Antibody variants against a Flexivirga endophytica sigma-70 region 2 protein

The starting design was an antibody Fv set against the helices and an arginine-bearing loop of an RNA polymerase sigma-70 region 2 domain-containing protein from Flexivirga endophytica. All structures and binding effects here were computed, and none was measured.

Target: MPVGEPRVRLSSLSRHGPAQSRGQRLGALLTQCAASEVTAMGVLYDETIGWVYPLACRAAEDTSGAQELTQAFYLHLWADSRQFRQDTDSAVTWVLQRLGEHLRSGADGRA

Starting Fv: VH: EVQLVESGGGLVQPGGSLRLSCAASGFKIDYTEMHWVRQAPGKGLEWVAYILPGFGITSYADSVKGRFTISADTSKNTAYLQMNSLRAEDTAVYYCARLQNYDVPGGGLDYWGQGTLVTVSS VL: DIQMTQSPSSLSASVGDRVTITCRASQSIDDDLAWYQQKPGKAPKLLIYSASSLQSGVPSRFSGSRSGTDFTLTISSLQPEDFATYYCQQSYSDTFTFGQGTKVEIK

Structure prediction before any mutation:
């Protein structure tokens, strides 16, 4: 996360050239994870950690909690990747929905 | 089929309050940035605030911080702008708008409502 | 906050003219700039996003470009329906800012 700079929007993190869609990249990666291609999970992490971790930090009480929420999220995402349907789901929305549900469940269980 | 309909504008005295609504149809607001943009009569556009409802993320222009609160009710697919301590310079047409999906960085506001007029006058 | 300085404030042009409107950011904003058209009594309409990407349904005579912190909207051959006010807007920071607008009038 940038220190001492203007706040950078989530939509601007992990930027690639304007001809390349984040949804197309994530959709392909989710399909590869569903097919048990382990290297795709590493790429998916690299493409998404820039906005996943800041959101986990907002849901957690401390750094350790944020790291635990983040790690658990990617384990769930790997397990749930088979549920992604390329013909009915937007990959960006699908990932965000899973993250939002995960972070709410983690926050509810903190006590 | 995407539509945004603002309501709740009207005449109010300085120091008063109003609550604006933005009812969305044709998409779910949960994981979409919903923005308010205002335009004083004869003037340019001024960004006011946004919300990303599914995460409760908000941001405000300095001119409205502490006085305005943006919120959303995802079960009603509606965003709100609570405006308190209104001043004459808040007189404007208030538009709600939707940011393009995060598919590409630097997306713009691709759908707008027709606006609702707020007049703050003594 | 990131200031967006638009020039000119207004211009007069004839149908068929090439029109250029410039927007300068007070700091680097990558390609996180959009252009809007607004006609009197109407909501703004998105023309260009990500500095140079044409929004669906927008005529190809509109184009956007970037050089450093300078952004340009070009209308290659002005049409009667293009007489309007144009705004740039940065989406790089969490506090969006618009340029002050450029009014394009018939000569």
């Amino acid at each position: 996360m940038p220190v001492g700079e203007p706040r950078v929007r989530l939509s601007s993190l992990s930027r690639h050239g304007p001809a390349q869609s984040r949804g197309q990249r994530l959709g392909a990666l989710l399909t590869q994870c569903a097919a048990s291609e382990v290297t795709a999970m590493g790429v998916l992490y690299d493409e998404t950690i820039g906005w996943v971790y800041p959101l986990a930090c907002r849901a957690a009480e401390d750094t350790s909690g944020a790291q635990e929420l983040t790690q658990a999220f990617y384990l769930h995402l790997w397990a749930d990747s088979r549920q992604f349907r390329q013909d009915t789901d937007s990959a960006v929305t699908w990932v965000l929905q899973r993250l939002g549900e995960h972070l709410r469940s983690g926050a509810d269980g903190r006590a | 089929e995407v539509q945004l309909v603002e309501s709740g504008g009207g005449l109010v005295q300085p120091g008063g309050s109003l609550r604006l609504s933005c009812a969305a149809s044709g998409f779910k607001i949960d994981y979409t940035e919903m923005h308010w943009v205002r335009q004083a009569p004869g003037k340019g556009l001024e960004w006011v605030a946004y919300i990303l409802p599914g995460f409760g993320i908000t941001s405000y222009a300095d001119s409205v911080k502490g006085r305005f609160t943006i919120s959303a009710d995802t079960s009603k697919n509606t965003a709100y702008l609570q405006m308190n301590s209104l001043r004459a310079e808040d007189t404007a047409v208030y538009y709600c708008a939707r940011l393009q999906n995060y598919d590409v960085p630097g997306g713009g506001l691709d759908y707008w409502g027709q606006g609702t007029l707020v007049t703050v006058s003594s | 906050d990131i200031q967006m300085t638009q020039s000119p404030s207004s211009l007069s042009a004839s149908v068929g003219d090439r029109v250029t409107i410039t927007c300068r950011a007070s700091q680097s904003i990558d390609d996180d700039l959009a252009w809007y058209q607004q006609k009197p009594g109407k909501a703004p309409k998105l023309l260009i996003y990500s500095a140079s990407s044409l929004q669906s349904g927008v005529p190809s005579r509109f184009s956007g470009s970037r050089s450093g912190t300078d952004f340009t909207l070009t209308i290659s051959s002005l049409q009667p329906e293009d007489f309007a006010t144009y705004y740039c807007q940065q989406s790089y920071s969490d506090t969006f800012t618009f340029g002050q607008g450029t009014k394009v009038e018939i000569k």

Numbering is sequential along each chain. HC and LC mark the antibody's heavy and light chains, and unmarked residues are the target's. HC Y31, HC F55 and HC Y102 lay against a largely nonpolar helical surface around L96, while HC D103 hydrogen-bonded to the backbone of R22. In the loop, R9 formed a salt bridge with HC E33, and R15 paired with LC D30 and LC D32.

1. HC Y50→S + LC S53→D. The tyrosine had grazed R9, and the serine had no lasting target contact. Predicted affinity was far lower than for the starting design, the first incumbent. The complex could not be modelled reliably. The ring may have supported neighboring binding loops, but either replacement could have been responsible.

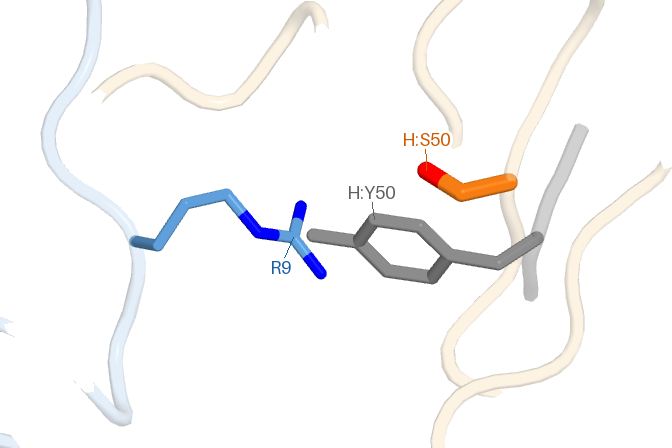
HC Y50→S near target R9, with the old side chain gray, the new one orange and the target blue. These views use one predicted model apiece and draw its polar contacts as dashes; only those that persist from model to model count as bonds in the text.

2. HC F55→I + LC D32→W. The phenylalanine had rested against L55, L96, L99 and G100, and the aspartate had paired with R15. The calculation strongly disfavored this variant. No dependable binding geometry emerged, plausibly because a broad hydrophobic contact and a salt bridge were disturbed together.

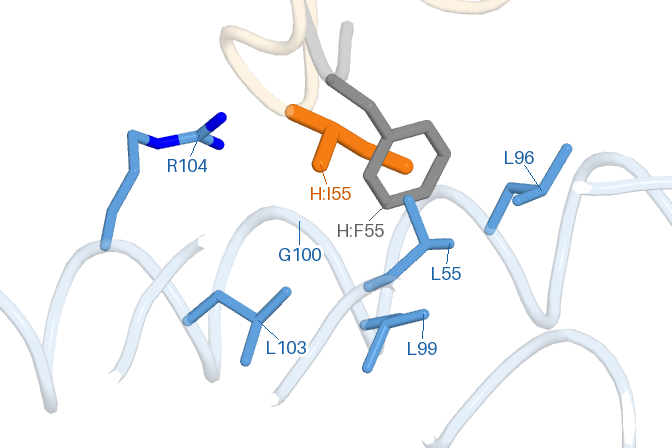
HC F55→I with target L55, L96, L99 and G100.

3. HC G54→I + LC D31→E. The glycine had skimmed R104, while the aspartate had held no steady contact. This variant underperformed the incumbent in silico. HC I54 reached G100 and LC E31 brushed R15, but HC Y31 lost L96, and both HC Y102 and HC D103 lost their hydrogen bonds to R22. A branched side chain may have shifted how the heavy chain sat.

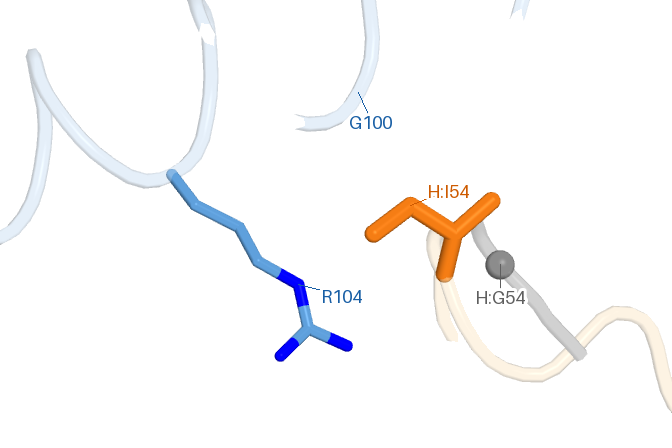
HC G54→I beside target G100 and R104.

4. HC T32→R + LC S50→A. Neither original residue had engaged the target consistently. The pair was expected to help and was carried forward. The new residues made no steady contact either, and the LC D30 salt bridge to R15 disappeared, so the contacts did not explain the gain.

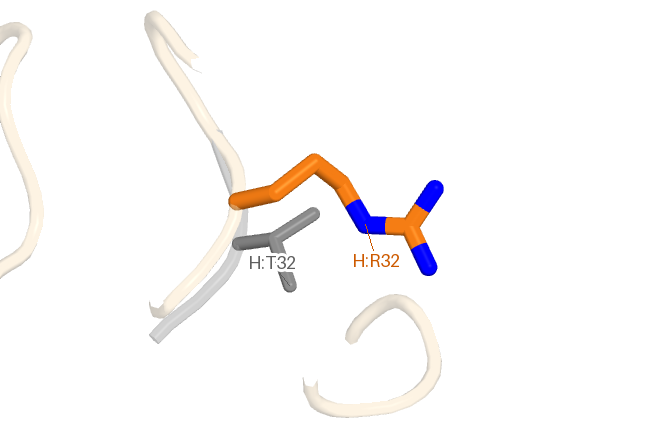
HC T32→R, with no target residue close enough to draw.

5. HC Y31→W + HC L52→R. In the incumbent, the tyrosine had met L96, Q97 and G100 and hydrogen-bonded to R104, and the leucine had just reached L10. Predicted affinity dropped sharply. The binding arrangement was left uncertain. Tryptophan lacks tyrosine's hydroxyl, and arginine brought positive charge toward an arginine-rich target, so both were plausible culprits.

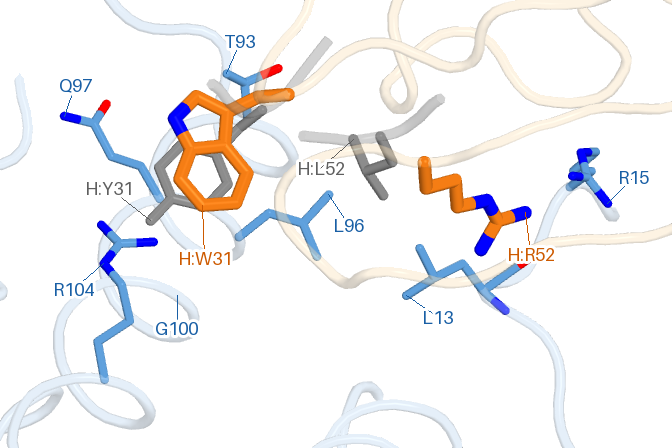
HC Y31→W + HC L52→R with target residues including L96, Q97 and R104.

6. LC S91→L + LC S93→D. Both serines had hydrogen-bonded to R9 through their backbones. The replacements were expected to hurt. LC L91 kept its bond and HC N101 gained one to T93, but LC D93 only grazed R9. The added acid formed no salt bridge, so it may have cost a hydrogen bond for little return.

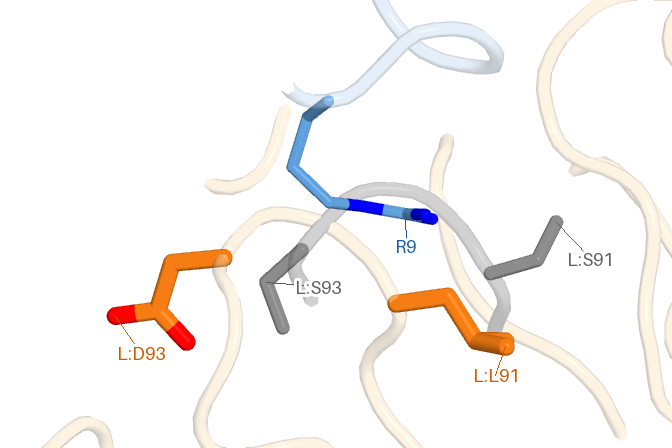
LC S91→L + LC S93→D around target R9.

7. HC Y102→G + HC G106→D. The tyrosine had nestled among L10, S11, V92 and L96, its backbone bonded to R22, and the glycine had lightly touched S11 and R15. In silico, the variant underperformed by a wide margin. It could not be placed on the target with confidence. Removing the ring probably left a gap, and aspartate may have crowded the loop.

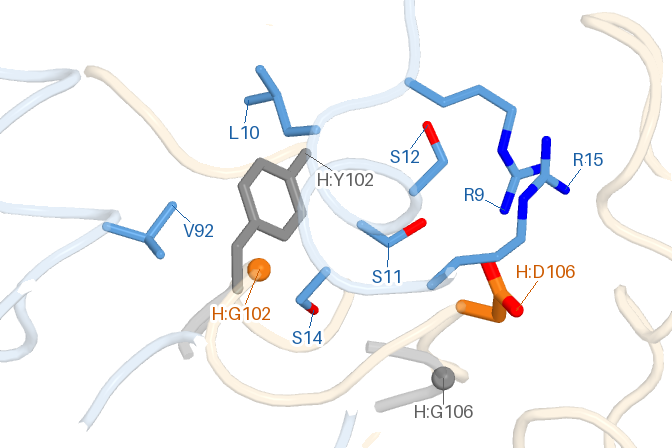
HC Y102→G + HC G106→D near target L10, S11, R15 and V92.

8. HC G54→S + HC T58→K. The glycine had sat at the edge of R104, and the threonine had no regular target partner. The calculation disfavored the pair. Neither new residue made lasting contact, leaving the cause unclear, though the loop may have needed glycine's backbone freedom.

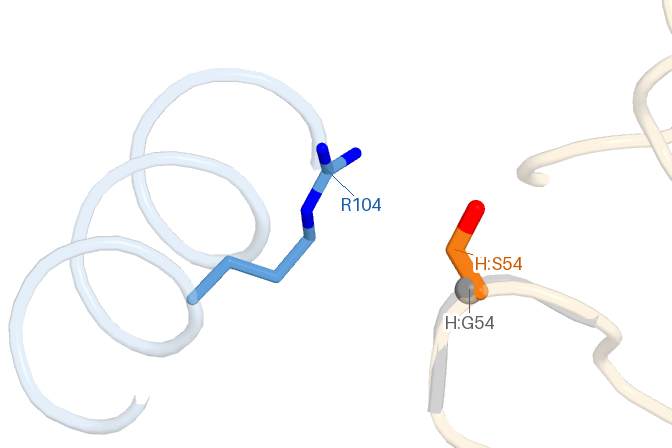
HC G54→S near target R104.

9. HC G54→R + HC F55→L. The glycine had skimmed R104, and the phenylalanine had covered L55, L96, L99 and G100, with a backbone hydrogen bond to R58. Predicted affinity was lower. HC R54 pressed against the like-charged R104, and HC L55 retained only target L55. Repulsion and reduced hydrophobic coverage probably outweighed a new contact between HC I57 and L10 and the restored salt bridge from LC D30 to R15.

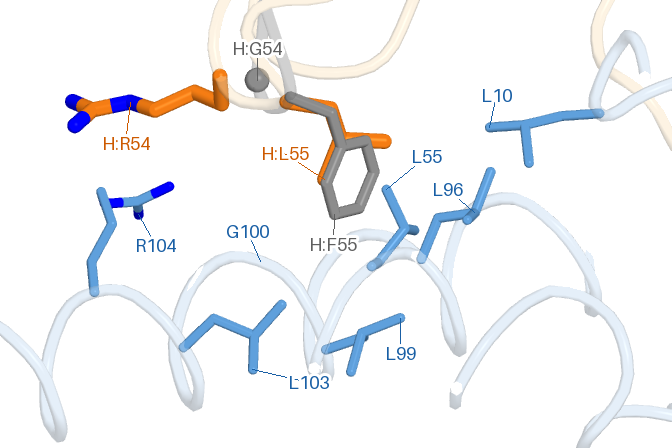
HC G54→R + HC F55→L with target L55, L96, L99 and R104.

10. HC K28→T + HC P105→Y. The lysine had made no steady contact, while the proline had leaned on R15 and R22. This variant outperformed the incumbent in silico and replaced it. HC Y105 spread across R15, H16, P18, A19 and R22, hydrogen-bonded to the H16 backbone, and made a backbone-to-backbone bond with A19. HC V104 also gained Q20, although LC D94 slipped off R9. HC T28 stayed clear, so the likelier contributor was tyrosine, with its broad ring and a backbone NH that proline lacks.

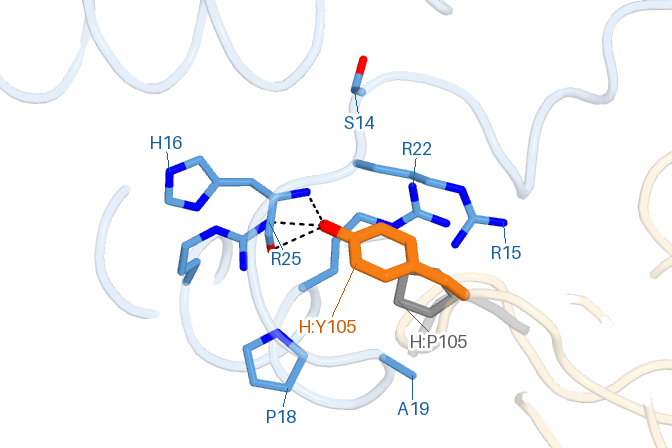
HC P105→Y with target R15, H16, P18, A19 and R22.

11. HC L52→F + HC Y102→S. The leucine had brushed L10, and the tyrosine had contacted L10, S11, V92 and L96 while bonding to R22. Together, the replacements were expected to hurt. HC F52 settled against L10, but HC S102 kept only V92 and the backbone bond to R22. The added ring apparently could not make up for the one removed.

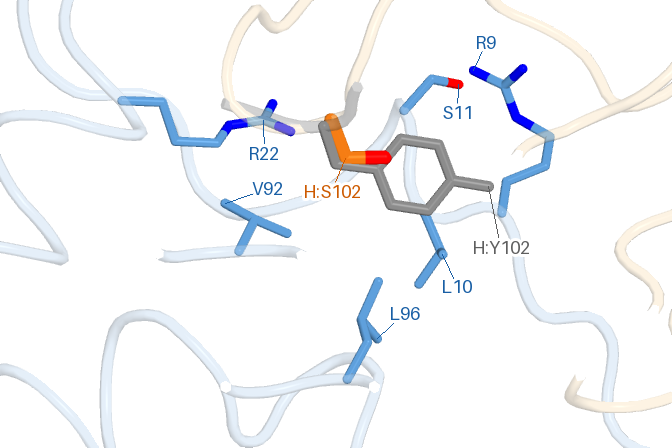
HC Y102→S among target L10, S11, R22, V92 and L96.

12. HC Y31→H + HC I57→V. The tyrosine had lain against L96 and Q97 and bonded to R104, while the isoleucine had marginal contact with L10, L55 and R58. Predicted affinity fell. HC H31 kept L96 and Q97 but lost the R104 bond, perhaps through shorter reach, and HC Y102 lost L10. New contacts, including HC V57 with R58, HC F55 with L103 and LC D32 with S12, seemingly did not compensate.

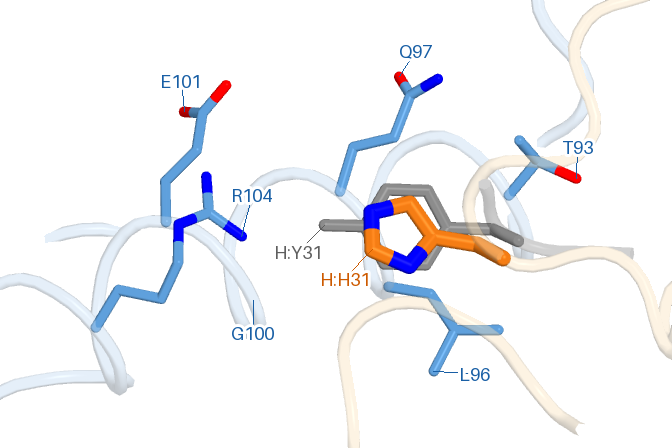
HC Y31→H with target L96, Q97 and R104.

13. HC L99→F + LC S93→G. Both residues had grazed R9, and the serine also R7. Predicted affinity was essentially unchanged, and the incumbent stayed. Both new residues remained on the fringe of R9, while HC L52 gained L10 and HC D103 lost V92. These small shifts may have offset each other.

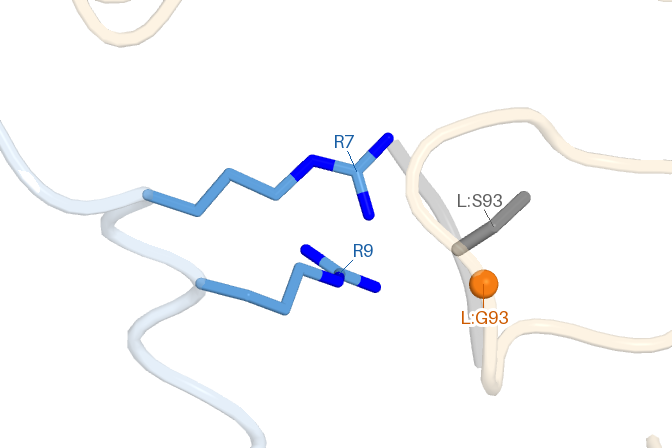
LC S93→G near target R7 and R9.

14. HC Y105→W + HC G108→S. The tyrosine had spanned R15, H16, P18, A19 and R22, while the glycine had no lasting contact. The calculation favored this variant, which became the incumbent. HC W105 gave up H16 but kept the other partners and hydrogen-bonded to the G17 and P18 backbone. HC G106 gained a backbone-to-backbone bond with S11. The indole probably fitted this loop better, although HC S108, still without steady contact, could have helped indirectly.

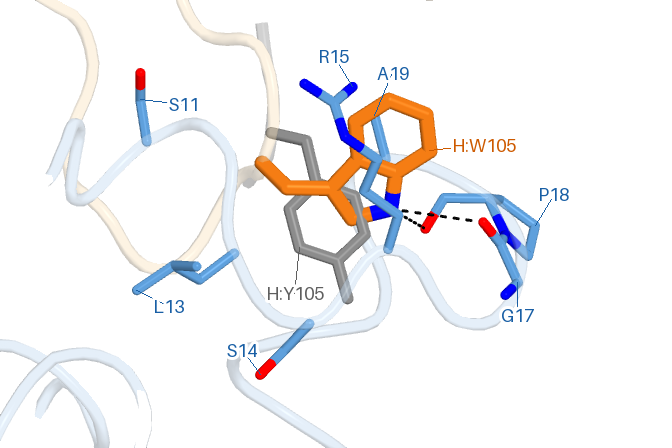
HC Y105→W with target R15, G17, P18 and A19.

15. HC Y102→F + HC D103→S. The tyrosine had still occupied its site among L10, S11, V92 and L96. The aspartate had contacted G23, S90 and V92, hydrogen-bonding to S90 and to the backbone of G23, A91 and V92. The pair was expected to hurt severely. No trustworthy complex was obtained. Since even serine at HC 102 had allowed a recognizable interface, suspicion fell mainly on losing the carboxylate, which likely capped the helix beginning at A91.

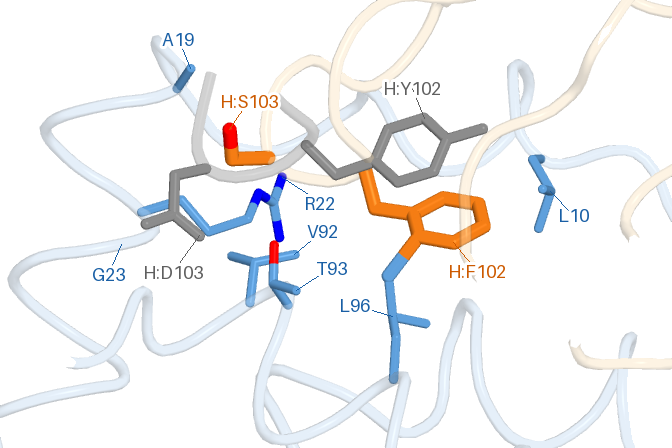
HC Y102→F + HC D103→S with target G23, V92 and L96.

The best design was variant 14, carrying HC K28→T + HC T32→R + HC P105→W + HC G108→S + LC S50→A. Its predicted affinity was far higher than the starting design's, and its interface was modelled with confidence.

Final Fv: VH: EVQLVESGGGLVQPGGSLRLSCAASGFTIDYREMHWVRQAPGKGLEWVAYILPGFGITSYADSVKGRFTISADTSKNTAYLQMNSLRAEDTAVYYCARLQNYDVWGGSLDYWGQGTLVTVSS VL: DIQMTQSPSSLSASVGDRVTITCRASQSIDDDLAWYQQKPGKAPKLLIYAASSLQSGVPSRFSGSRSGTDFTLTISSLQPEDFATYYCQQSYSDTFTFGQGTKVEIK

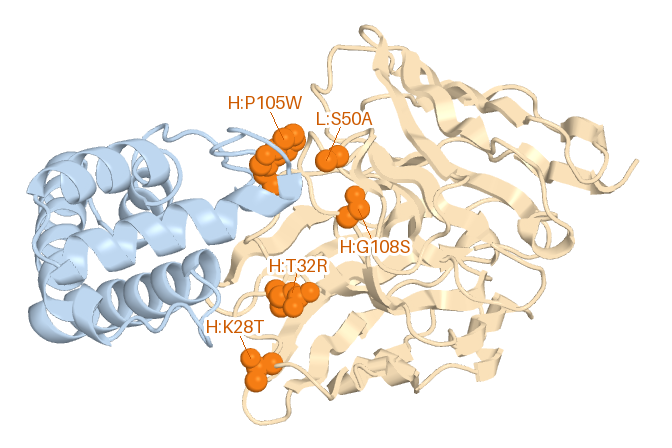
The final complex, with the target pale blue, the binder pale orange and side chains that differ from the start as orange spheres.

Because replacements came in pairs, the lessons for single positions remain inferences. The predictions favored aromatic coverage of the helical surface around L96 by HC Y31, HC F55 and HC Y102, with the first also hydrogen-bonding to R104. They favored a large aromatic with hydrogen-bond donors at HC 105, across the stretch from R15 to R22. Acids were best kept at HC D103, facing the start of the A91 helix, at HC E33 and LC D94 for R9, and at LC D32 for R15. Glycine appeared preferable at HC 54 and HC 106, where the backbone itself bonded to the target. The calculations argued against shrinking the contact aromatics or HC Y50, placing positive charge beside R104, and assuming that any extra acid near an arginine would pay off.